Client: What is the target, and where does the nanobody sit on it?

Consultant: It is a bacterial antitoxin SocA-like Panacea domain-containing protein. The site spans several helices and their neighbouring loops.

Client: Here is the target sequence: MANVHDVAIHILQGGKMSAMKLQKLVYYSQAWSLAWDDKPLFPEEIQAWVHGPVVRELYRNHQGKYMVDPSDFPTGDAGRLEAGDIETIEAVLASYGNMSAAQLSALTHAELPWKQARQGLDTGDPGTFPITHESMRSYYSSLSESESGVQSVEDVNFPAWVR

And the starting nanobody: EVKLVESGGGLVQPGGSLRLSCAASGFDIRRYVMGWYRQTPGKQRDLVADIPIGGFIRYGDSVKGRFTISRDNTKNTVYLQMNSLKPEDTAVYYCARLDVYTGSKPDYWGQGTQVTVSS

Here is the predicted structure of the unmutated complex.
């Protein structure tokens, strides 16, 4: 099984990005792999932080940095990814890759996996509770089978700071 | 082999409705951004709507509020519900699969279905 650094390296082949955007794309890659194939891309835990899903093991590489590139993840090797894993990551990039980090963060706040992991916390409270594979698989499978999907940006209540 | 087959076109009066279908084969639509485009003679194909795997559906300005794109992944089919049709909606409508790398540029097209709105 690949690890989260391998996924990060693959995503960063398309160019540098903010660490927050990377974390959200890594999150969606895992979520859709679970929803489509019941297969985690990586074993590292995703946690529900105040600004959305975060993999702590990946955060250790970029703590204190706004922008990241492949040199920030020296142990990552995209060659550990299987062809099916790459297809999943690329499909996620095609749908989510044009959204800003702030839009991605706000979208995760509107979705059940993050919300369920934060249940019982105030909006600003620090939290490190895991987002489970089951919550991701269940929610995104349900979303995949919906005829309508998310209709427009107006269907998601973005916080004022997303602007 | 990737195939997209449109159906449901026809002649309809102004104010009427039609539902287009796009049956896909050779790939799984649930993993792709799928779209509808339309073309009048002598013009480029214009975006009508596209629907991503997750994130936001996109509509052309002239159809927003009247047309609805949807998908049924269990039937591998994309739909376009067209309401309050106008003569300017007359066109050949094409189903498209968007490129997995960009999500915004079609890489495969159906053969198209004619929609004609006239009294």
């Amino acid at each position: 099984m690949a690890n989260v650094h391998d996924v990060a390296i693959h995503i960063l082949q398309g160019g540098k990005m903010s660490a927050m955007k990377l974390q959200k794309l890594v999150y969606y890659s895992q979520a859709w792999s679970l929803a489509w194939d019941d297969k985690p891309l990586f074993p590292e835990e995703i946690q529900a932080w105040v600004h959305g899903p975060v993999v702590r093991e990946l955060y250790r590489n970029h703590q204190g940095k706004y922008m990241v590139d492949p040199s920030d993840f020296p142990t990552g090797d995209a060659g550990r990814l299987e062809a099916g894993d790459i297809e999943t990551i690329e499909a996620v990039l095609a749908s989510y890759g044009n959204m800003s980090a702030a839009q991605l963060s706000a979208l995760t706040h509107a979705e059940l996996p993050w919300k369920q992991a934060r249940q019982g916390l105030d909006t600003g409270d620090p939290g490190t509770f895991p987002i489970t594979h089951e919550s991701m698989r269940s929610y995104y499978s349900s979303l995949s089978e919906s005829e309508s999907g998310v209709q427009s940006v107006e269907d998601v209540n973005f916080p004022a700071w997303v602007r | 082999e990737v195939k997209l087959v449109e159906s449901g076109g026809g002649l309809v009066q102004p104010g009427g409705s039609l539902r287009l279908s796009c049956a896909a084969s050779g790939f799984d639509i649930r993993r792709y951004v799928m779209g509808w485009y339309r073309q009048t003679p002598g013009k480029q194909r214009d975006l009508v709507a596209d629907i991503p795997i997750g994130g936001f559906i996109r509509y052309g300005d002239s159809v927003k509020g009247r047309f609805t794109i949807s998908r049924d992944n269990t039937k591998n089919t994309v739909y376009l519900q067209m309401n309050s049709l106008k003569p300017e909606d007359t066109a050949v409508y094409y189903c498209a699969r968007l490129d997995v790398y960009t999500g915004s540029k079609p890489d495969y097209w159906g053969q198209g279905t004619q929609v004609t709105v006239s009294s």

Consultant: Numbering runs sequentially along each chain, with no antibody scheme. Every structure and outcome here is computed, and none is measured in a lab.

Client: Take R31K, I53W and G54Q together. In CDR1, R31 rests on target W36 and forms a salt bridge with D37. In CDR2, I53 nestles among target W32, W36, V92, S95 and Y96, while G54 grazes W32, S95 and Y96. Is binding better or worse?

Consultant: Worse, by prediction, so the starting design remains the parent, the best so far. The variant has no reliable placement, and no single substitution can be blamed.

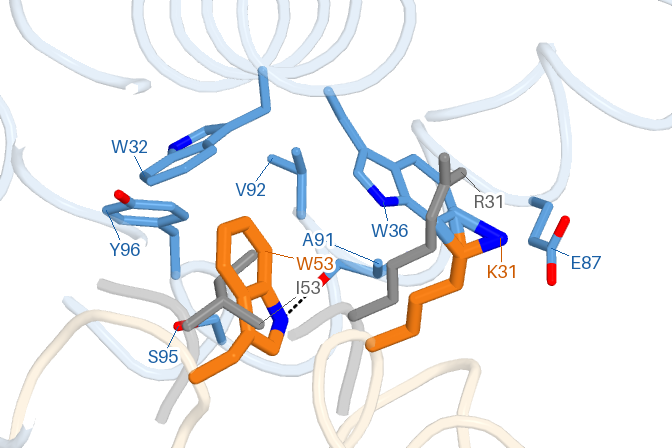
I53W and R31K near target W32, W36, V92, S95 and Y96, with old side chains gray, new ones orange and target residues blue. In every panel, a dashed line is a polar contact in that particular model; a bond that most other predictions lack is treated as absent in the text.

Client: I53 also makes a backbone hydrogen bond to target S95. Does I53N alone alter the hold?

Consultant: The predicted hold is reduced, and the pose is uncertain. Asparagine keeps the backbone, but its polar amide probably suits this largely hydrophobic patch poorly.

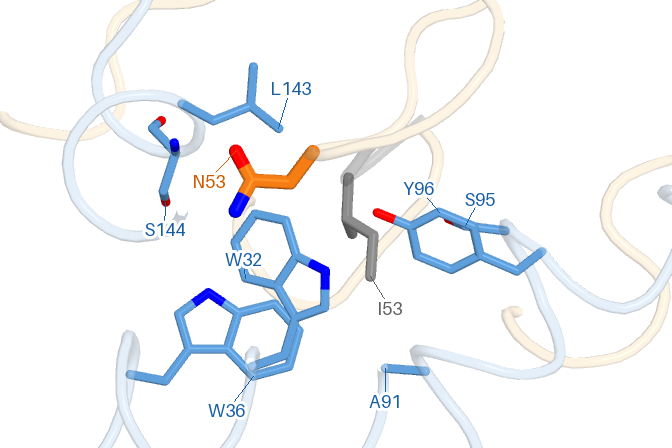
I53N laid onto the parent's pose, near target W32, W36, S95 and Y96.

Client: In CDR3, T102 brushes target A94 and N98. Does T102Q build on the parent or undermine it?

Consultant: It is predicted to keep pace, and the parent stays. Q102 finds no lasting partner, and a new hydrogen bond from binder S104 to the target's A94 backbone brings no clear benefit.

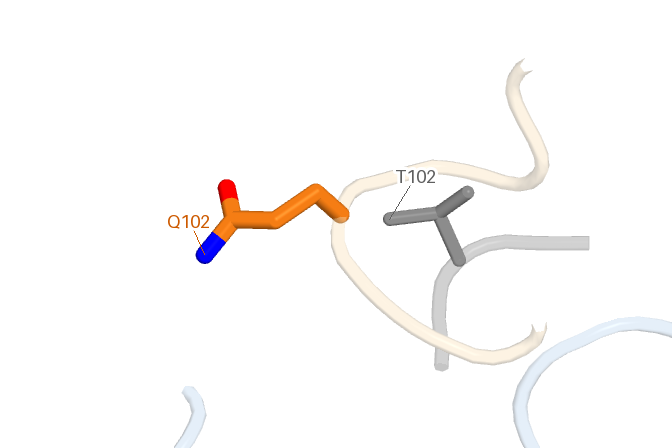
T102Q with the parent laid onto the new pose and no target residue close enough to draw.

Client: Say what R31I does, replacing the arginine that meets target W36 and D37.

Consultant: It loosens the modelled interaction, leaving no dependable pose. Isoleucine cannot pair with the negative charge of D37, which may explain the loss.

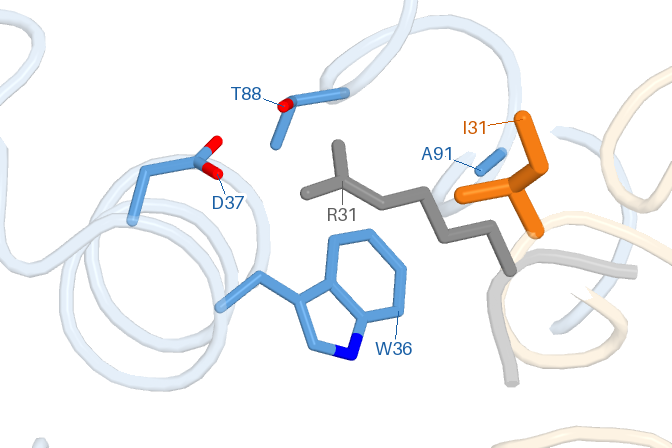
R31I laid onto the parent's pose, near target W36 and D37.

Client: Binder R30 grazes target W36 and S144, and G103 grazes A94. Binder F56 lies against target M99, V150, S152, V153, V156 and F158. Would you keep or drop R30I, F56M and G103I together?

Consultant: Drop them; predicted binding suffers. Without a trustworthy placement or separate variants, the cause stays open.

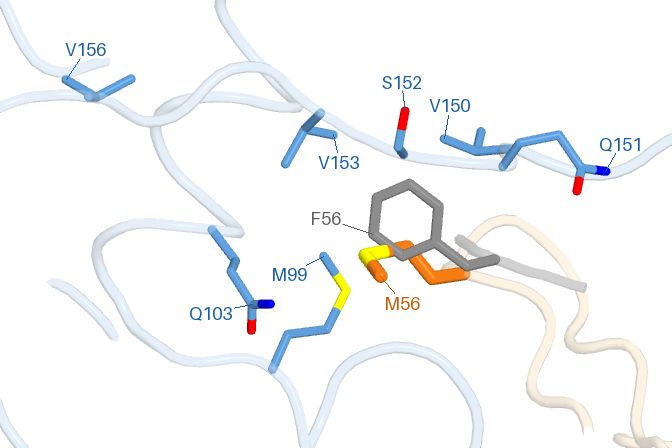
F56M near target M99, V150, S152, V153 and V156.

Client: G54 sits lightly against target W32, S95 and Y96. Is binding worse or better with G54F?

Consultant: Worse, as modelled, with no settled pose. The ring may crowd the patch, or the loop may need glycine's backbone freedom.

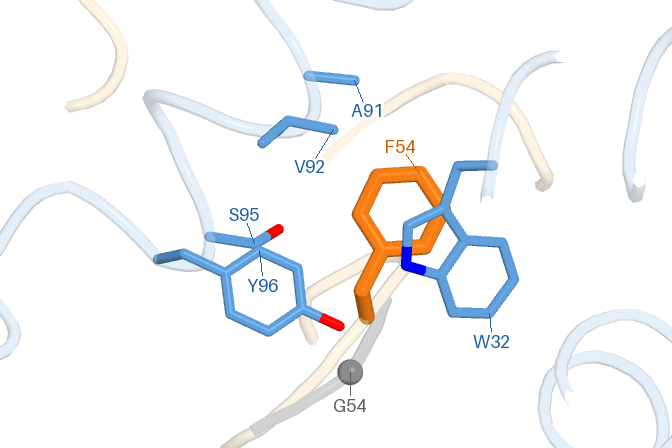
G54F near target W32, S95 and Y96.

Client: In CDR2, P52 touches target S95, F56 covers the patch around M99 and V153, and I57 touches Q151. How do P52T, F56I and I57T together affect the hold?

Consultant: The predicted hold becomes firmer, and this is the new parent. The pose shifts: T52 stays on S95, I56 meets target L107, and T57 only skims Q151. The loop may seat more comfortably, but no substitution earns individual credit.

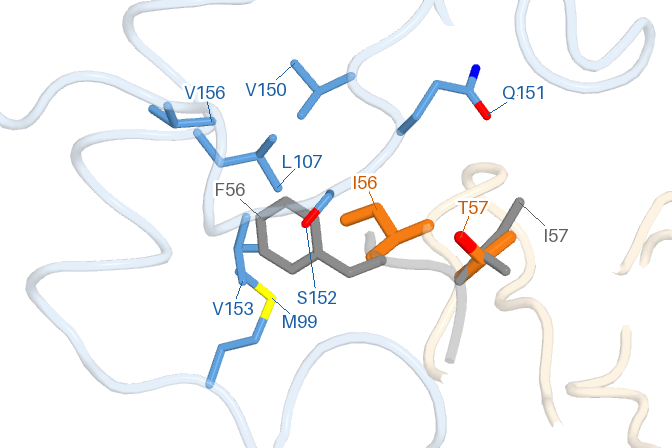
F56I and I57T near target M99, L107, Q151 and V153.

Client: T102 now has no steady target partner. Does T102L undermine this parent or build on it?

Consultant: It undermines predicted binding, and the placement becomes unreliable. The contacts do not explain why.

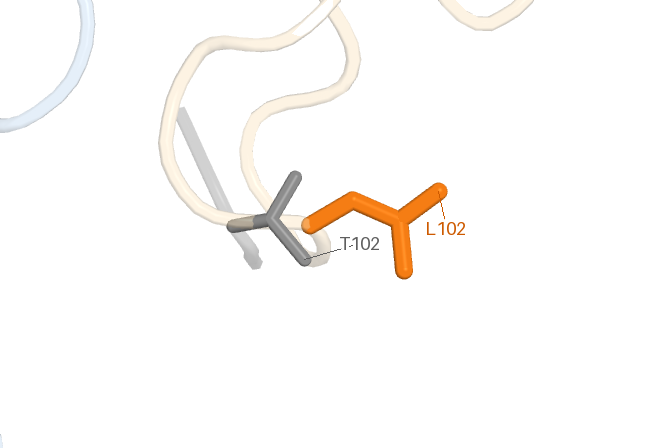
T102L, with no target residue close enough to draw.

Client: I53 still sits among target W32, W36, V92, S95 and Y96. Say what I53H does.

Consultant: It greatly loosens the computed interaction, and no clear pose emerges. As with asparagine, a more polar side chain seems a poor substitute for isoleucine's branched hydrocarbon.

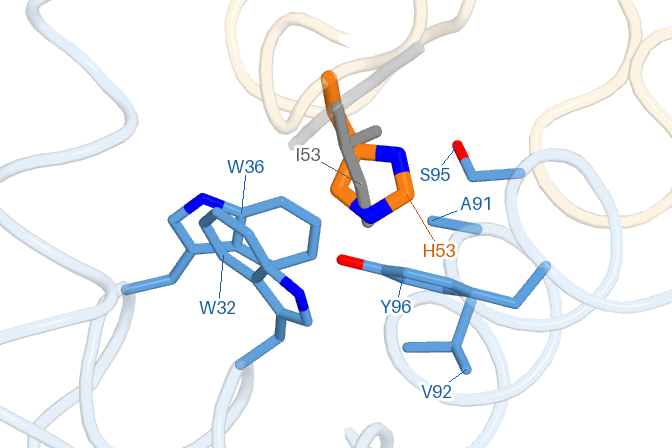
I53H laid onto the parent's pose, near target W32, W36, V92, S95 and Y96.

Client: I56 leans on target L107. Keep I56T or drop it?

Consultant: Drop it; predicted binding suffers badly and the pose is in doubt. Threonine is branched too, but shorter and polar, so it probably covers the leucine less well.

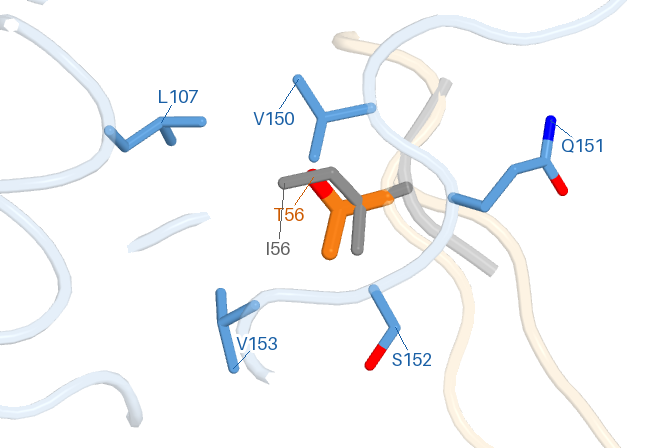
I56T near target L107, V150 and V153.

Client: At that same contact with L107, is I56H better or worse?

Consultant: Far worse, by prediction, again without a secure placement. With both a small polar side chain and a larger one losing, hydrophobic character seems to matter here.

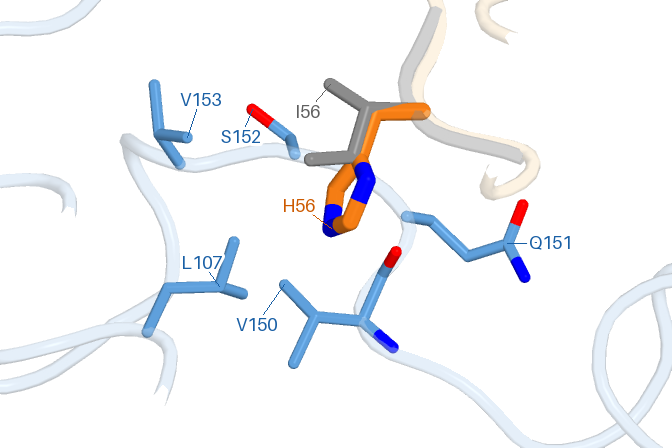
I56H laid onto the parent's pose, near target L107, V150 and V153.

Client: In CDR3, Y101 rests against target E90. Does Y101K change the hold?

Consultant: The predicted hold becomes much firmer, making this the parent. K101 only brushes E90, while binder I56 gains contact with target V153. A positive charge near the glutamate plausibly helps, although no salt bridge appears.

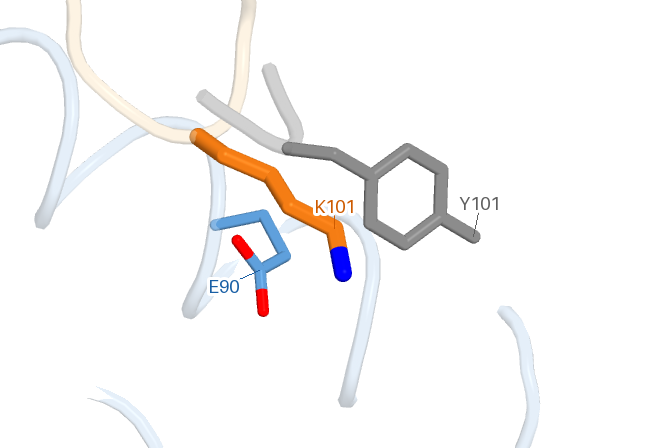
Y101K beside target E90.

Client: In CDR2, R58 lies against the similarly charged target R163. K101 brushes target E90, and T102 has no steady partner. Do R58N, K101Y and T102L build on the parent or undermine it?

Consultant: They severely undermine predicted binding. Y101 returns to E90, while N58 and L102 make no lasting contact. Earlier variants cast suspicion on both K101Y and T102L, and the effect of R58N is unknown.

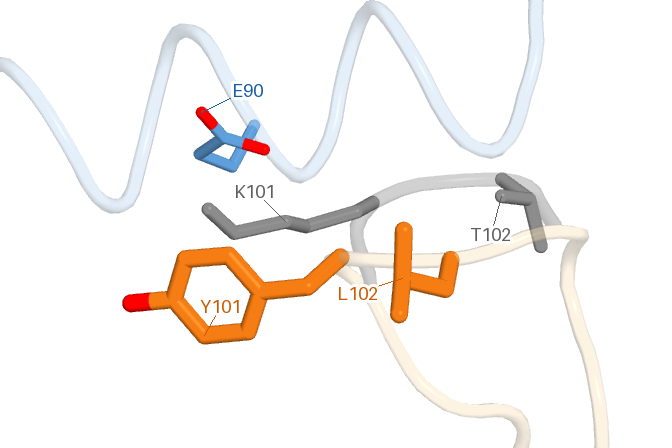
K101Y and T102L with target E90.

Client: T52 touches target S95. Say what T52I does.

Consultant: It loosens the modelled interaction. Yet I52 reaches both S95 and Y96, and binder R30 gains a salt bridge with target E145, so the contacts do not account for the loss.

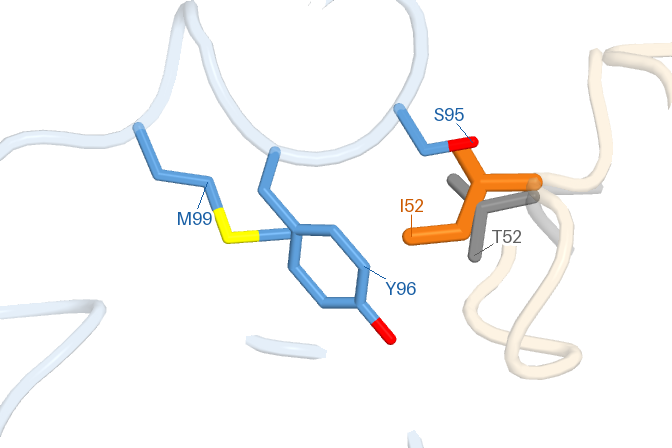
T52I near target S95, Y96 and M99.

Client: With T52 on target S95, K101 near E90 and T102 unpartnered, would you keep or drop T52L, K101Y and T102V together?

Consultant: Drop them; computed binding suffers. The pose shifts, with L52 on S95 and Y101 touching target E90 and hydrogen bonding to E87. Framework R71 gains hydrogen bonds to the target backbone at L143 and S146, as does N73 at S146. Losing the lysine or T52 may outweigh these additions, but the effects cannot be separated.

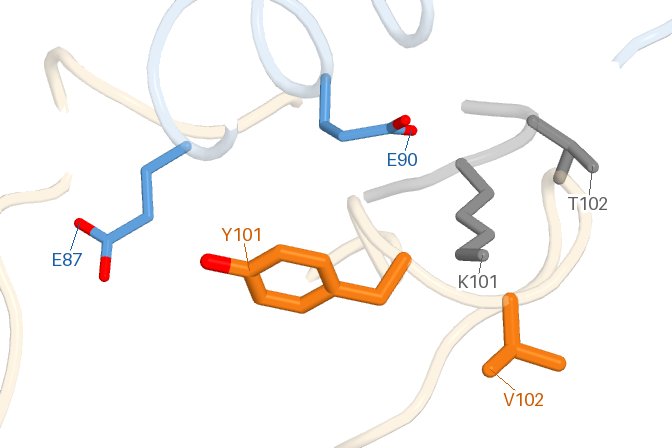
K101Y and T102V with target E87 and E90.

Client: In CDR1, V33 contacts target A94 and S95. Binder R58 meets target R163, and V100 in CDR3 meets E90. Is binding worse or better with V33H, R58W and V100N?

Consultant: It is expected to be far worse, and the pose is unresolved. Added bulk at 33 or 58, or polarity replacing either valine, could be responsible.

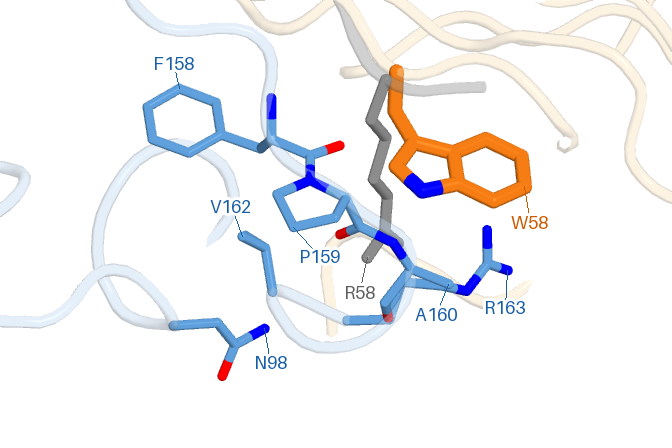
R58W near target F158, P159, V162 and R163.

Client: R31 still pairs with target D37 and rests on W36. What happens to the hold with R31T?

Consultant: The predicted hold is sharply reduced, with no convincing placement. Like isoleucine, threonine lacks the reach and positive charge that this spot appears to need.

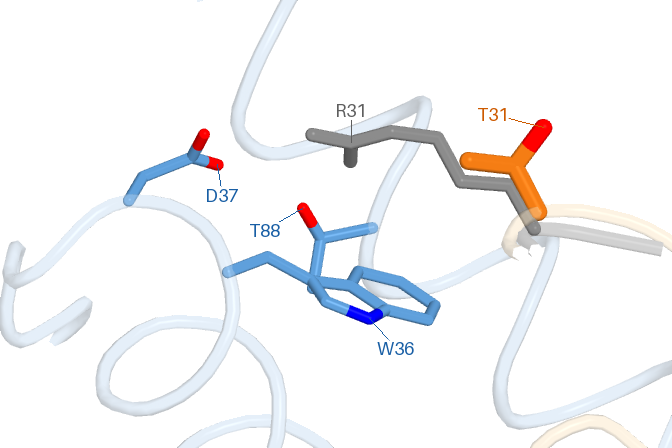
R31T laid onto the parent's pose, near target W36 and D37.

Client: V100 presses on target E90. Does V100A undermine the parent or build on it?

Consultant: It is predicted to build on it, and is carried forward. A100 lightly touches target E90, A91 and A94, and binder K101 now lies against E90. The smaller side chain may let CDR3 settle along the helix.

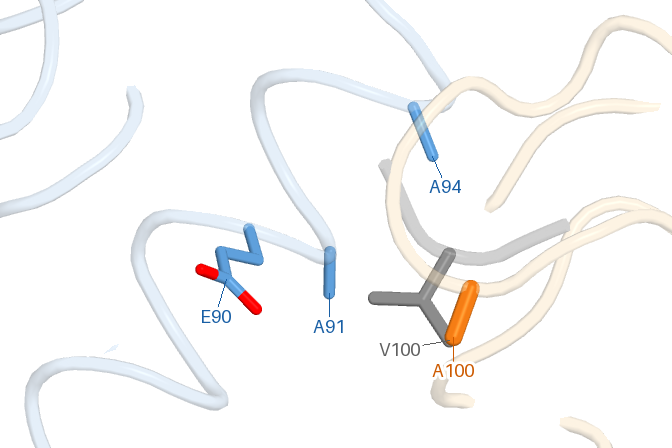
V100A near target E90, A91 and A94.

Client: Which design is best overall?

Consultant: The one carrying P52T, F56I, I57T, V100A and Y101K. Its predicted binding is far better than the starting design's, and its interface is modelled with confidence.

Its sequence is: EVKLVESGGGLVQPGGSLRLSCAASGFDIRRYVMGWYRQTPGKQRDLVADITIGGITRYGDSVKGRFTISRDNTKNTVYLQMNSLKPEDTAVYYCARLDAKTGSKPDYWGQGTQVTVSS

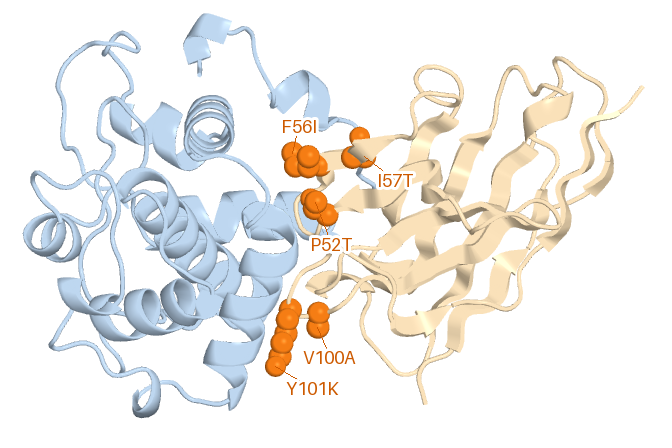
The final complex, with the target pale blue, the binder pale orange and side chains that differ from the start as orange spheres.

Client: What does this target want from a binder?

Consultant: The predictions favor hydrophobic anchors in CDR2, with I53 among target W32, W36, V92, S95 and Y96, and I56 against L107. They also favor long, positive side chains by the target's acids, R31 at D37 and K101 at E90, with a small alanine at binder position 100.

Binder T52 rests on target S95, and T57 touches G149 and hydrogen bonds to the Q151 backbone, though neither threonine's introduction is assessed alone. The framework joins in along the target's 144 to 148 stretch: R19 forms a salt bridge with E147, R71 shares a backbone hydrogen bond with S148, and N73 hydrogen bonds to S144.

In the binder, the predictions argue against polar residues at 53 and 56, shorter uncharged ones at 31, a bulky ring at 54, isoleucine at 52 and leucine at 102. Extra contacts alone do not ensure better predicted binding.